# Design review: a helical minibinder against ribosomal protein uL29

The target is the large ribosomal subunit protein uL29 from Candidatus Magasanikbacteria, possibly only one domain of it. It is a component of the large subunit of the ribosome.

Target sequence: MDVAELKQKSMDELRALLSEQRIHLRGLEFQVREGQLKQVHKIALTKKTIARILTLLEADKHVLEQTI

Starting binder, 91 residues: SNEEQLRLLMSAALHLQRNPASEIEDIELLLDYLFDQVDDDVDNDEIEDQILSFAESEGIPVSDEFKEALKIAKARRKARKAAKKAAKAAQ

Folding the sequences together gives this model.
């Protein structure tokens, strides 16, 4: 999911999506440990989505202060 | 702009140290993403210096866990740069 789509979501929606992405990442990591090598690129994609969500959640507090 | 995005990423990573809902893996994820966004011709030490200088200017203490995450991010970016160099040489 790209940043533009994520910016349209509320903070509560972002927190819910973060929880879903963390569960998904754990599942992918388990599958890779069991030898599912195709899932390695999905791990990278999921980590990027988590990073974008975390940035938006923390930056919302700072962006309001910086953009005023 | 890339500079504004970098400042937002640095701020988010540093403030996660104080967030009781955050996990150490969150800091690692953000730092890995941050280091991956910077042009390959910028040294890892320059990126780290910018982050630490930003923390000092904002008055944000840097934990040992954050420093360990920085080391991991630098190592991963170095590996990615080495892989890109090897792939380019094979062209």
């Amino acid at each position: 999911m790209d940043v533009a789509e994520l910016k349209q979501k509320s903070m509560d929606e972002l927190r819910a999506l973060l929880s879903e992405q963390r569960i998904h990442l754990r599942g992918l990591e388990f599958q890779v440990r069991e030898g599912q090598l195709k899932q390695v690129h999905k791990i990278a994609l999921t980590k990027k989505t988590i990073a974008r969500i975390l940035t938006l959640l923390e930056a919302d507090k700072h962006v309001l202060e910086q953009t005023i | 702009s890339n500079e504004e995005q970098l400042r937002l990423l640095m701020s988010a990573a540093l403030h996660l140290q104080r967030n009781p809902a955050s996990e150490i893996e969150d800091i690692e994820l953000l730092l890995d993403y941050l280091f991956d966004q910077v042009d390959d011709d910028v040294d890892n030490d320059e990126i780290e210096d910018q982050i630490l200088s930003f923390a000092e200017s904002e008055g944000i203490p840097v934990s040992d866990e954050f420093k360990e995450a920085l080391k991991i991010a630098k190592a991963r970016r170095k590996a990615r740069k080495a892989a890109k160099k090897a792939a380019k040489a094979a062209q």

Everything here is computed, not measured: the structures are predictions, and each edit is judged by how good the predicted interface looks.

## The site

The target offers a helical surface of mixed character. Its apolar part includes L25, I50, A51 and L54, with T55 alongside. Around this lie basic residues: R22 and R26 on one side, K47, K48 and R52 on another, and K61 further along. E58 is the acidic exception, with A59 and H62 nearby.

The starting binder meets this surface mainly with two helices. On helix 1, L9 packs against the target's T55, A12 and L16 pack against E58, and H15 both packs against and hydrogen-bonds to H62. In the loop that follows, N19 hydrogen-bonds to E58 and E23 forms a salt bridge with R26. On helix 2, E25 also pairs with R26, D26 pairs with R22 and touches L54, L29 covers K47 and I50, L30 covers A51 and L54, and Y33 packs on K48 and A51 while hydrogen-bonding to R52. On helix 4, the binder's R76 sits near the target's K47, two like charges close together.

Each variant below carries one edit and is compared with the reference, the best design up to that point. The starting binder is the first reference.

## Helix 2 across the apolar strip

The first edit is L30F, in helix 2. For this variant, the predicted strength of binding shrinks, and the reference stays as it is. The leucine it replaces packs on the target's A51 and L54. The model does not place the phenylalanine variant with any confidence, so its new contacts cannot be read. One inference is that the bulkier, flat ring suits this apolar spot less well than the compact leucine.

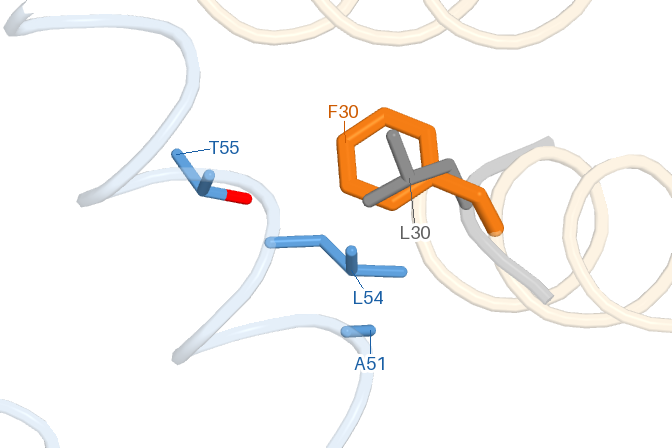
Close-up of L30F with target residues A51, L54 and T55; the old side chain is gray, the new one orange and the target's residues blue. Dashes in these pictures mark polar contacts in a single prediction; the text goes by what most predictions agree on, which may be fewer bonds.

Next comes L29W, one position earlier in the same helix. After this edit, the binder is predicted to hold on to the target more loosely than the reference does, so the edit is dropped. The original leucine packs on the target's K47 and I50. Tryptophan keeps both and adds L25, yet the extra contact brings no predicted gain. Tryptophan's size may be the problem, though the contacts alone do not show it.

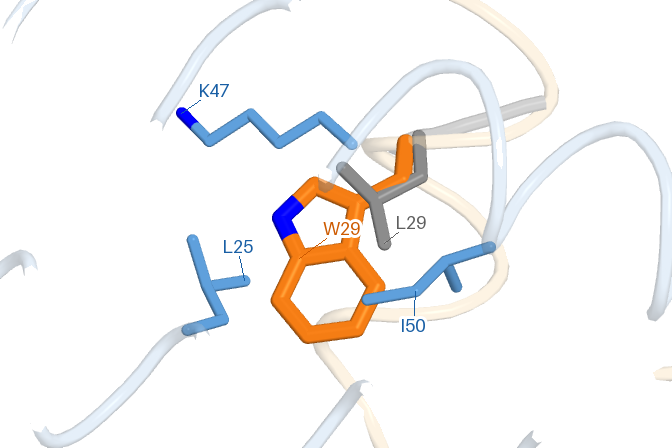
Close-up of L29W with target residues L25, K47 and I50.

Y33W lies further along helix 2. As far as binding the target goes, this edit is predicted to be detrimental, and the reference is unchanged. The binder's Y33 packs on K48 and A51 and hydrogen-bonds to R52. The tryptophan variant has no dependable predicted placement to compare. Tryptophan stays aromatic but is larger and lacks the tyrosine's hydroxyl, either of which may make it a poorer match here.

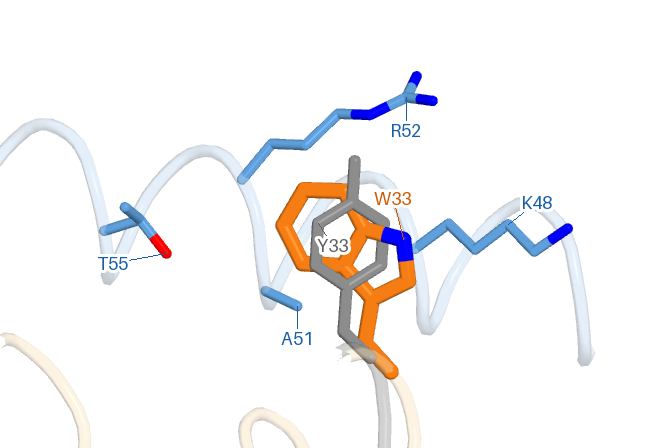
Close-up of Y33W with target residues K48, A51, R52 and T55.

At the same position, Y33P puts in a proline. With it, the binder is expected to bind much less tightly, and the edit is not kept. The tyrosine's packing on K48 and A51 and its hydrogen bond to R52 have no reliable counterpart, because the predicted complex is uncertain. Proline is a poor fit in the middle of a helix and offers no aromatic ring, so damage to both the helix and the contact surface is a reasonable inference.

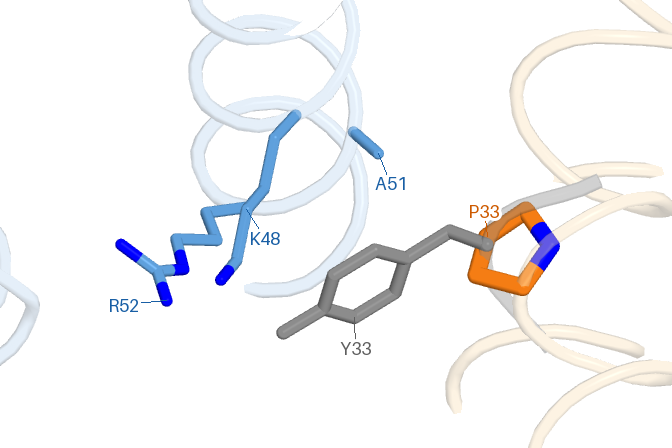
Close-up of Y33P with target residues K48, A51 and R52.

D26R reverses a charge near the start of helix 2. Relative to the reference, predicted binding deteriorates greatly, and the reference stands. The binder's D26 forms a salt bridge with the target's R22 and also packs on L54. With arginine there, the model no longer commits to a binding arrangement. The likely reason is charge: an acid facing R22 attracts it, while a second arginine would repel it.

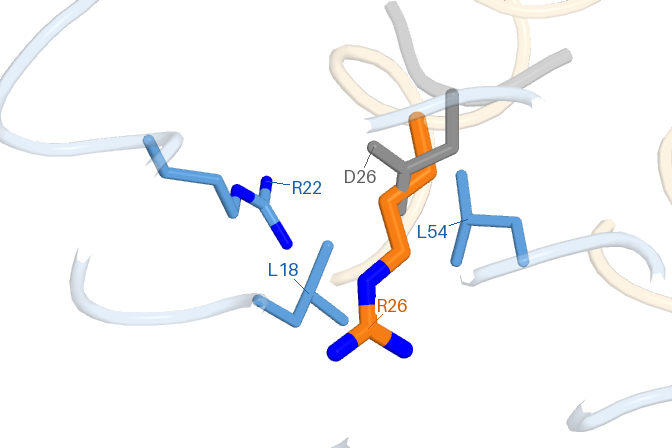
Close-up of D26R with target residues L18, R22 and L54.

## Helix 1 beside T55 and E58

A12F moves to helix 1. The binder with this edit underperforms the reference by a wide margin in the predictions, and it is set aside. The alanine is a small side chain resting against the target's E58. Once phenylalanine replaces it, the complex cannot be placed with confidence. The inference is one of size: a large ring probably does not fit where the helix comes this close to the target.

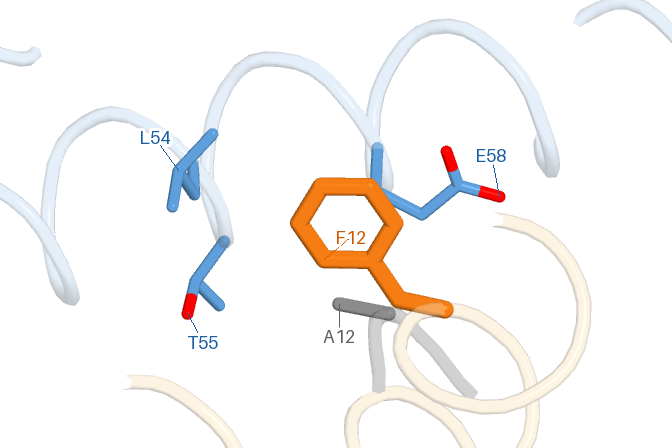
Close-up of A12F with target residues L54, T55 and E58.

L9Y sits one helical turn earlier. For this variant, the strength of binding is predicted to shrink, and the reference remains. The leucine packs on the target's T55, while the tyrosine's position in the complex is too uncertain to interpret. Tyrosine is larger and more polar than leucine, which may count against it here.

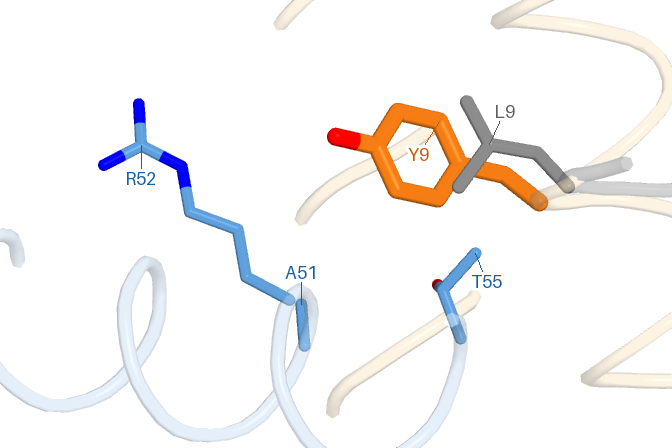
Close-up of L9Y with target residues A51, R52 and T55.

R7K lies near the beginning of helix 1. After this edit, the binder is predicted to hold on to the target about as tightly as the reference does, and the reference is kept. The arginine only grazes the target's Q66, and the lysine makes no lasting contact at all. Both side chains are positively charged, and with so little touching the target at this position, a small effect is unsurprising.

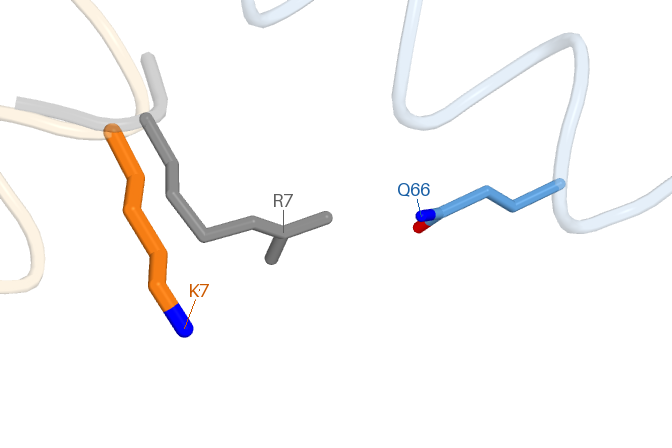
Close-up of R7K with target residue Q66.

## Around K47 and E58

L29Y returns to the helix 2 position facing K47 and I50. As far as binding the target goes, this edit is predicted to be beneficial, and the variant becomes the new reference. The leucine's contacts with K47 and I50 are kept, and the tyrosine also reaches L25. Elsewhere, the binder's E23 now packs on R22, Y33 packs on R52, and D36 forms a salt bridge with K48. L29W reaches the same three residues directly, so contact count does not separate the two aromatics. A smaller ring carrying a polar hydroxyl may simply suit this mixed apolar and basic patch better.

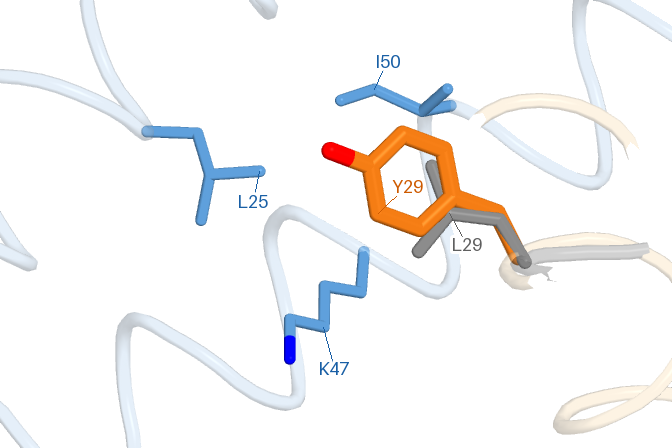
Close-up of L29Y with target residues L25, K47 and I50.

A12K is made on the L29Y design. With it, the binder is expected to bind far less tightly, and the edit is rejected. The alanine touches only E58. The lysine packs on T55, E58 and A59, and its side chain hydrogen-bonds to the backbone of E58, while the binder's L9 loses its packing on T55. More contact at the edited position therefore goes with a much poorer prediction. The long side chain may be crowding a place that suits a small one, despite the acidic neighbour.

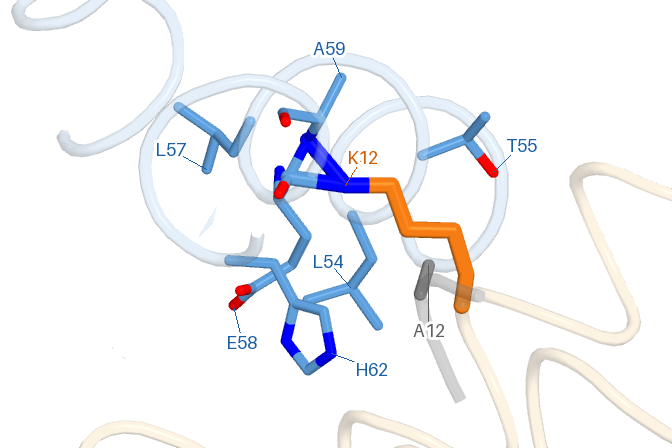
Close-up of A12K with target residues L54, T55, L57, E58, A59 and H62.

## The loop between helices 1 and 2

E23Q removes a negative charge from the loop. Relative to the reference, predicted binding persists essentially unchanged, and the edit is not carried forward. In the current reference, the binder's E23 packs on the target's R22 and forms a salt bridge with it. Glutamine keeps the packing and exchanges the salt bridge for a hydrogen bond. That retained polar contact may be enough to offset the lost charge.

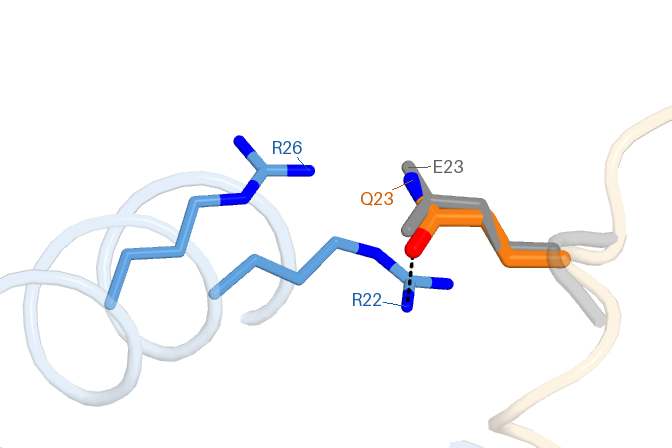
Close-up of E23Q with target residues R22 and R26.

N19Y is in the same loop, closer to helix 1. The binder with this edit underperforms the reference in the predictions, so the reference stays. The asparagine hydrogen-bonds to the target's E58, whereas the tyrosine packs on K61 instead. Around it, L8 gains packing on A59, and S11 and H15 gain hydrogen bonds to E58, but L16 loses its packing there. On balance these contacts do not explain the decline; the tyrosine's bulk may cost more than the new contacts return.

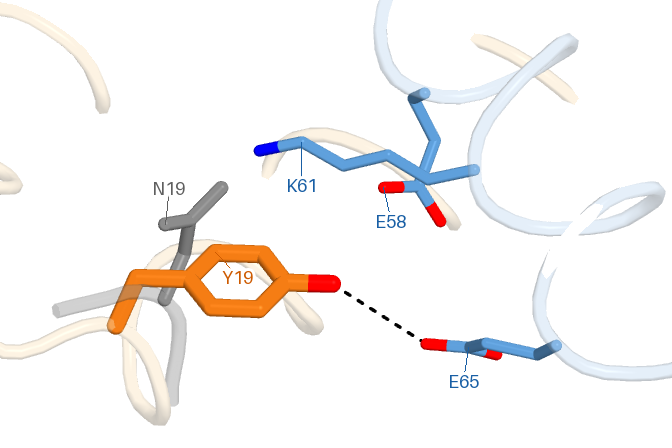
Close-up of N19Y with target residues E58, K61 and E65.

## Helix 4

I72E is on helix 4, outside the main contact surface. For this variant, the predicted strength of binding grows, and it becomes the new reference, now carrying L29Y and I72E. Neither the isoleucine nor the glutamate makes steady contact with the target. Elsewhere, N19 loses its hydrogen bond to E58, and E23 loses both its packing and its salt bridge with R22. The contacts therefore do not account for the gain. A negative charge may help at longer range against a target with many basic residues, but that is a tentative reading.

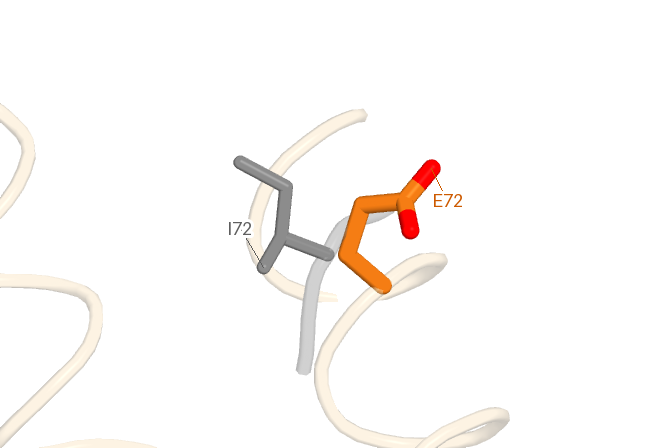
Close-up of I72E, with no target residue close enough to be drawn.

## Small and apolar positions on helices 1 and 2

A12L tests a mid-sized apolar side chain where alanine meets E58. After this edit, the binder is predicted to hold on to the target far more loosely than the reference does, and alanine is retained. The leucine still packs on E58 and adds L54. As with phenylalanine and lysine here, the larger side chain goes with a large predicted loss, which again suggests limited room.

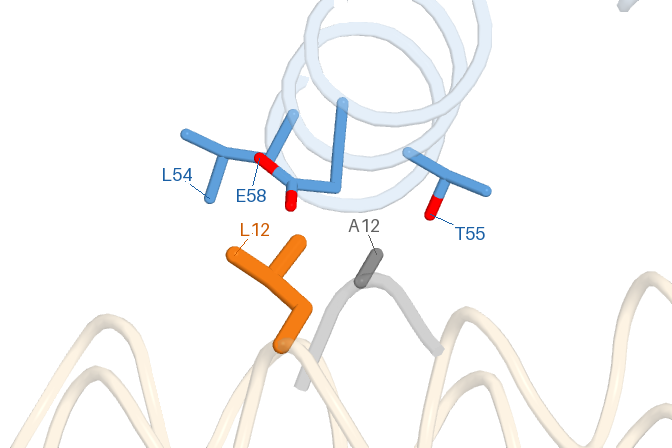
Close-up of A12L with target residues L54, T55 and E58.

L30K places a charge in the apolar part of helix 2. As far as binding the target goes, it is predicted to be strongly detrimental, and the reference is unchanged. In that reference, L30 packs on the target's A51, L54 and T55. The lysine variant yields no trustworthy arrangement. A charged side chain is a poor partner for apolar A51 and L54, and the basic residues nearby offer it no attraction.

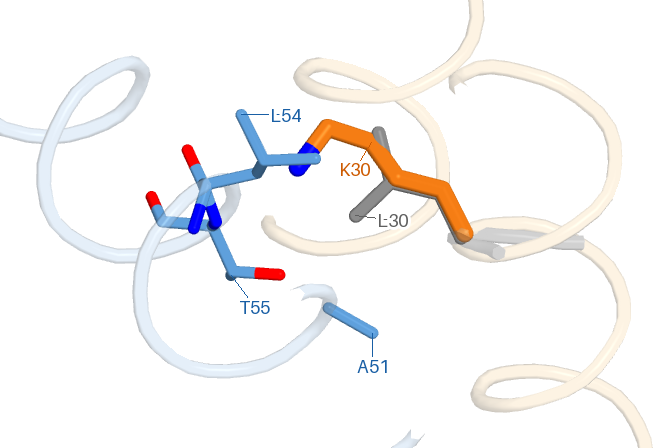
Close-up of L30K, with the variant laid onto the earlier design's pose, and target residues A51, L54 and T55.

## Helix 1 beside T55

L9I changes the shape of an apolar side chain on helix 1. With it, the binder is expected to bind more tightly, and the variant becomes the new reference, carrying L29Y, I72E and L9I. The direct contacts point the other way: leucine packs on the target's T55, isoleucine only brushes it, and the binder's Y33 loses its hydrogen bond to R52. The gain is thus unexplained by the contacts. It also suggests that the Y33 hydrogen bond is not essential to a good prediction.

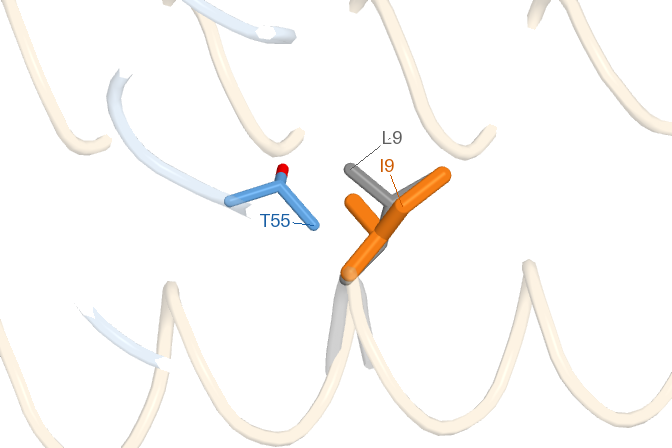
Close-up of L9I with target residue T55.

I9Q follows at the same position. Relative to the reference, predicted binding deteriorates greatly, and isoleucine stays. Both side chains make only slight contact with T55, so that contact does not distinguish them. The clear chemical difference is polarity: glutamine replaces a hydrocarbon side chain with a polar amide, which this position appears to tolerate badly.

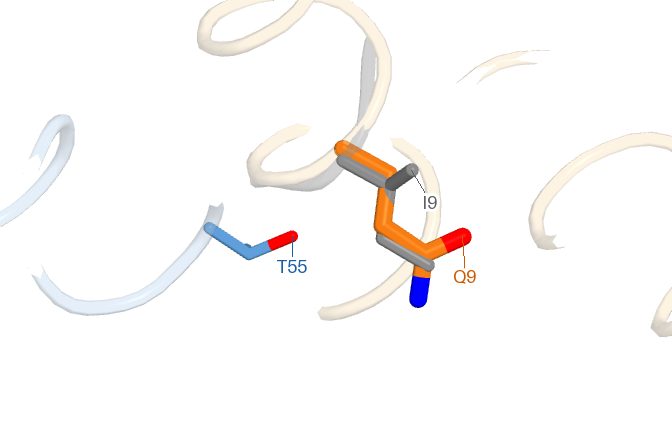
Close-up of I9Q with target residue T55.

## The final design

The last reference is the best design overall. It differs from the starting binder by L9I, L29Y and I72E, and it is predicted to bind far better.

Final binder: SNEEQLRLIMSAALHLQRNPASEIEDIEYLLDYLFDQVDDDVDNDEIEDQILSFAESEGIPVSDEFKEALKEAKARRKARKAAKKAAKAAQ

Its interface is predicted with confidence. A12 packs on the target's E58 and H15 on H62. D26 pairs with R22 and packs on L54, Y29 covers L25, K47 and I50, and L30 covers A51 and L54. Y33 packs on K48, A51 and R52, while D36 forms a salt bridge with K48.

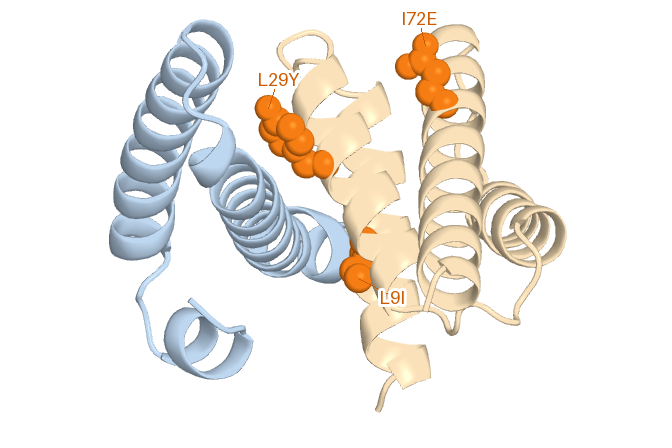
The whole final complex, with the target pale blue, the binder pale orange, and the side chains that differ from the start shown as orange spheres.

## What this target wants from a binder

The predictions favor a helix 2 that matches the target's apolar strip and its basic edges together. Position 30 favors leucine against A51 and L54; phenylalanine is worse and lysine far worse. Position 29 favors tyrosine over leucine across L25, K47 and I50, but tryptophan falls below leucine, so being aromatic is not enough. Position 33 favors tyrosine over tryptophan, and proline there is especially poor.

Charge matters most clearly at position 26, where an acid faces R22 and reversing it is strongly disfavored. The acid at position 36 pairs with K48 and looks worth keeping, although no edit tests it. At position 23, glutamate and glutamine are predicted to be equivalent.

On helix 1, position 12 should stay small: leucine, lysine and phenylalanine all bring large predicted losses, even when they add contacts. Position 9 favors isoleucine, then leucine, with tyrosine worse than leucine and glutamine far worse than isoleucine; direct contact with T55 does not explain that order. H15 keeps its place against H62 but is untested. In the loop, tyrosine at position 19 is best avoided.

Away from the contacts, glutamate at position 72 is favored over isoleucine for reasons that remain open, and position 7 accepts arginine or lysine equally. The broader lesson is that added contacts alone are a poor guide here: side chains also need the right size and charge for their place.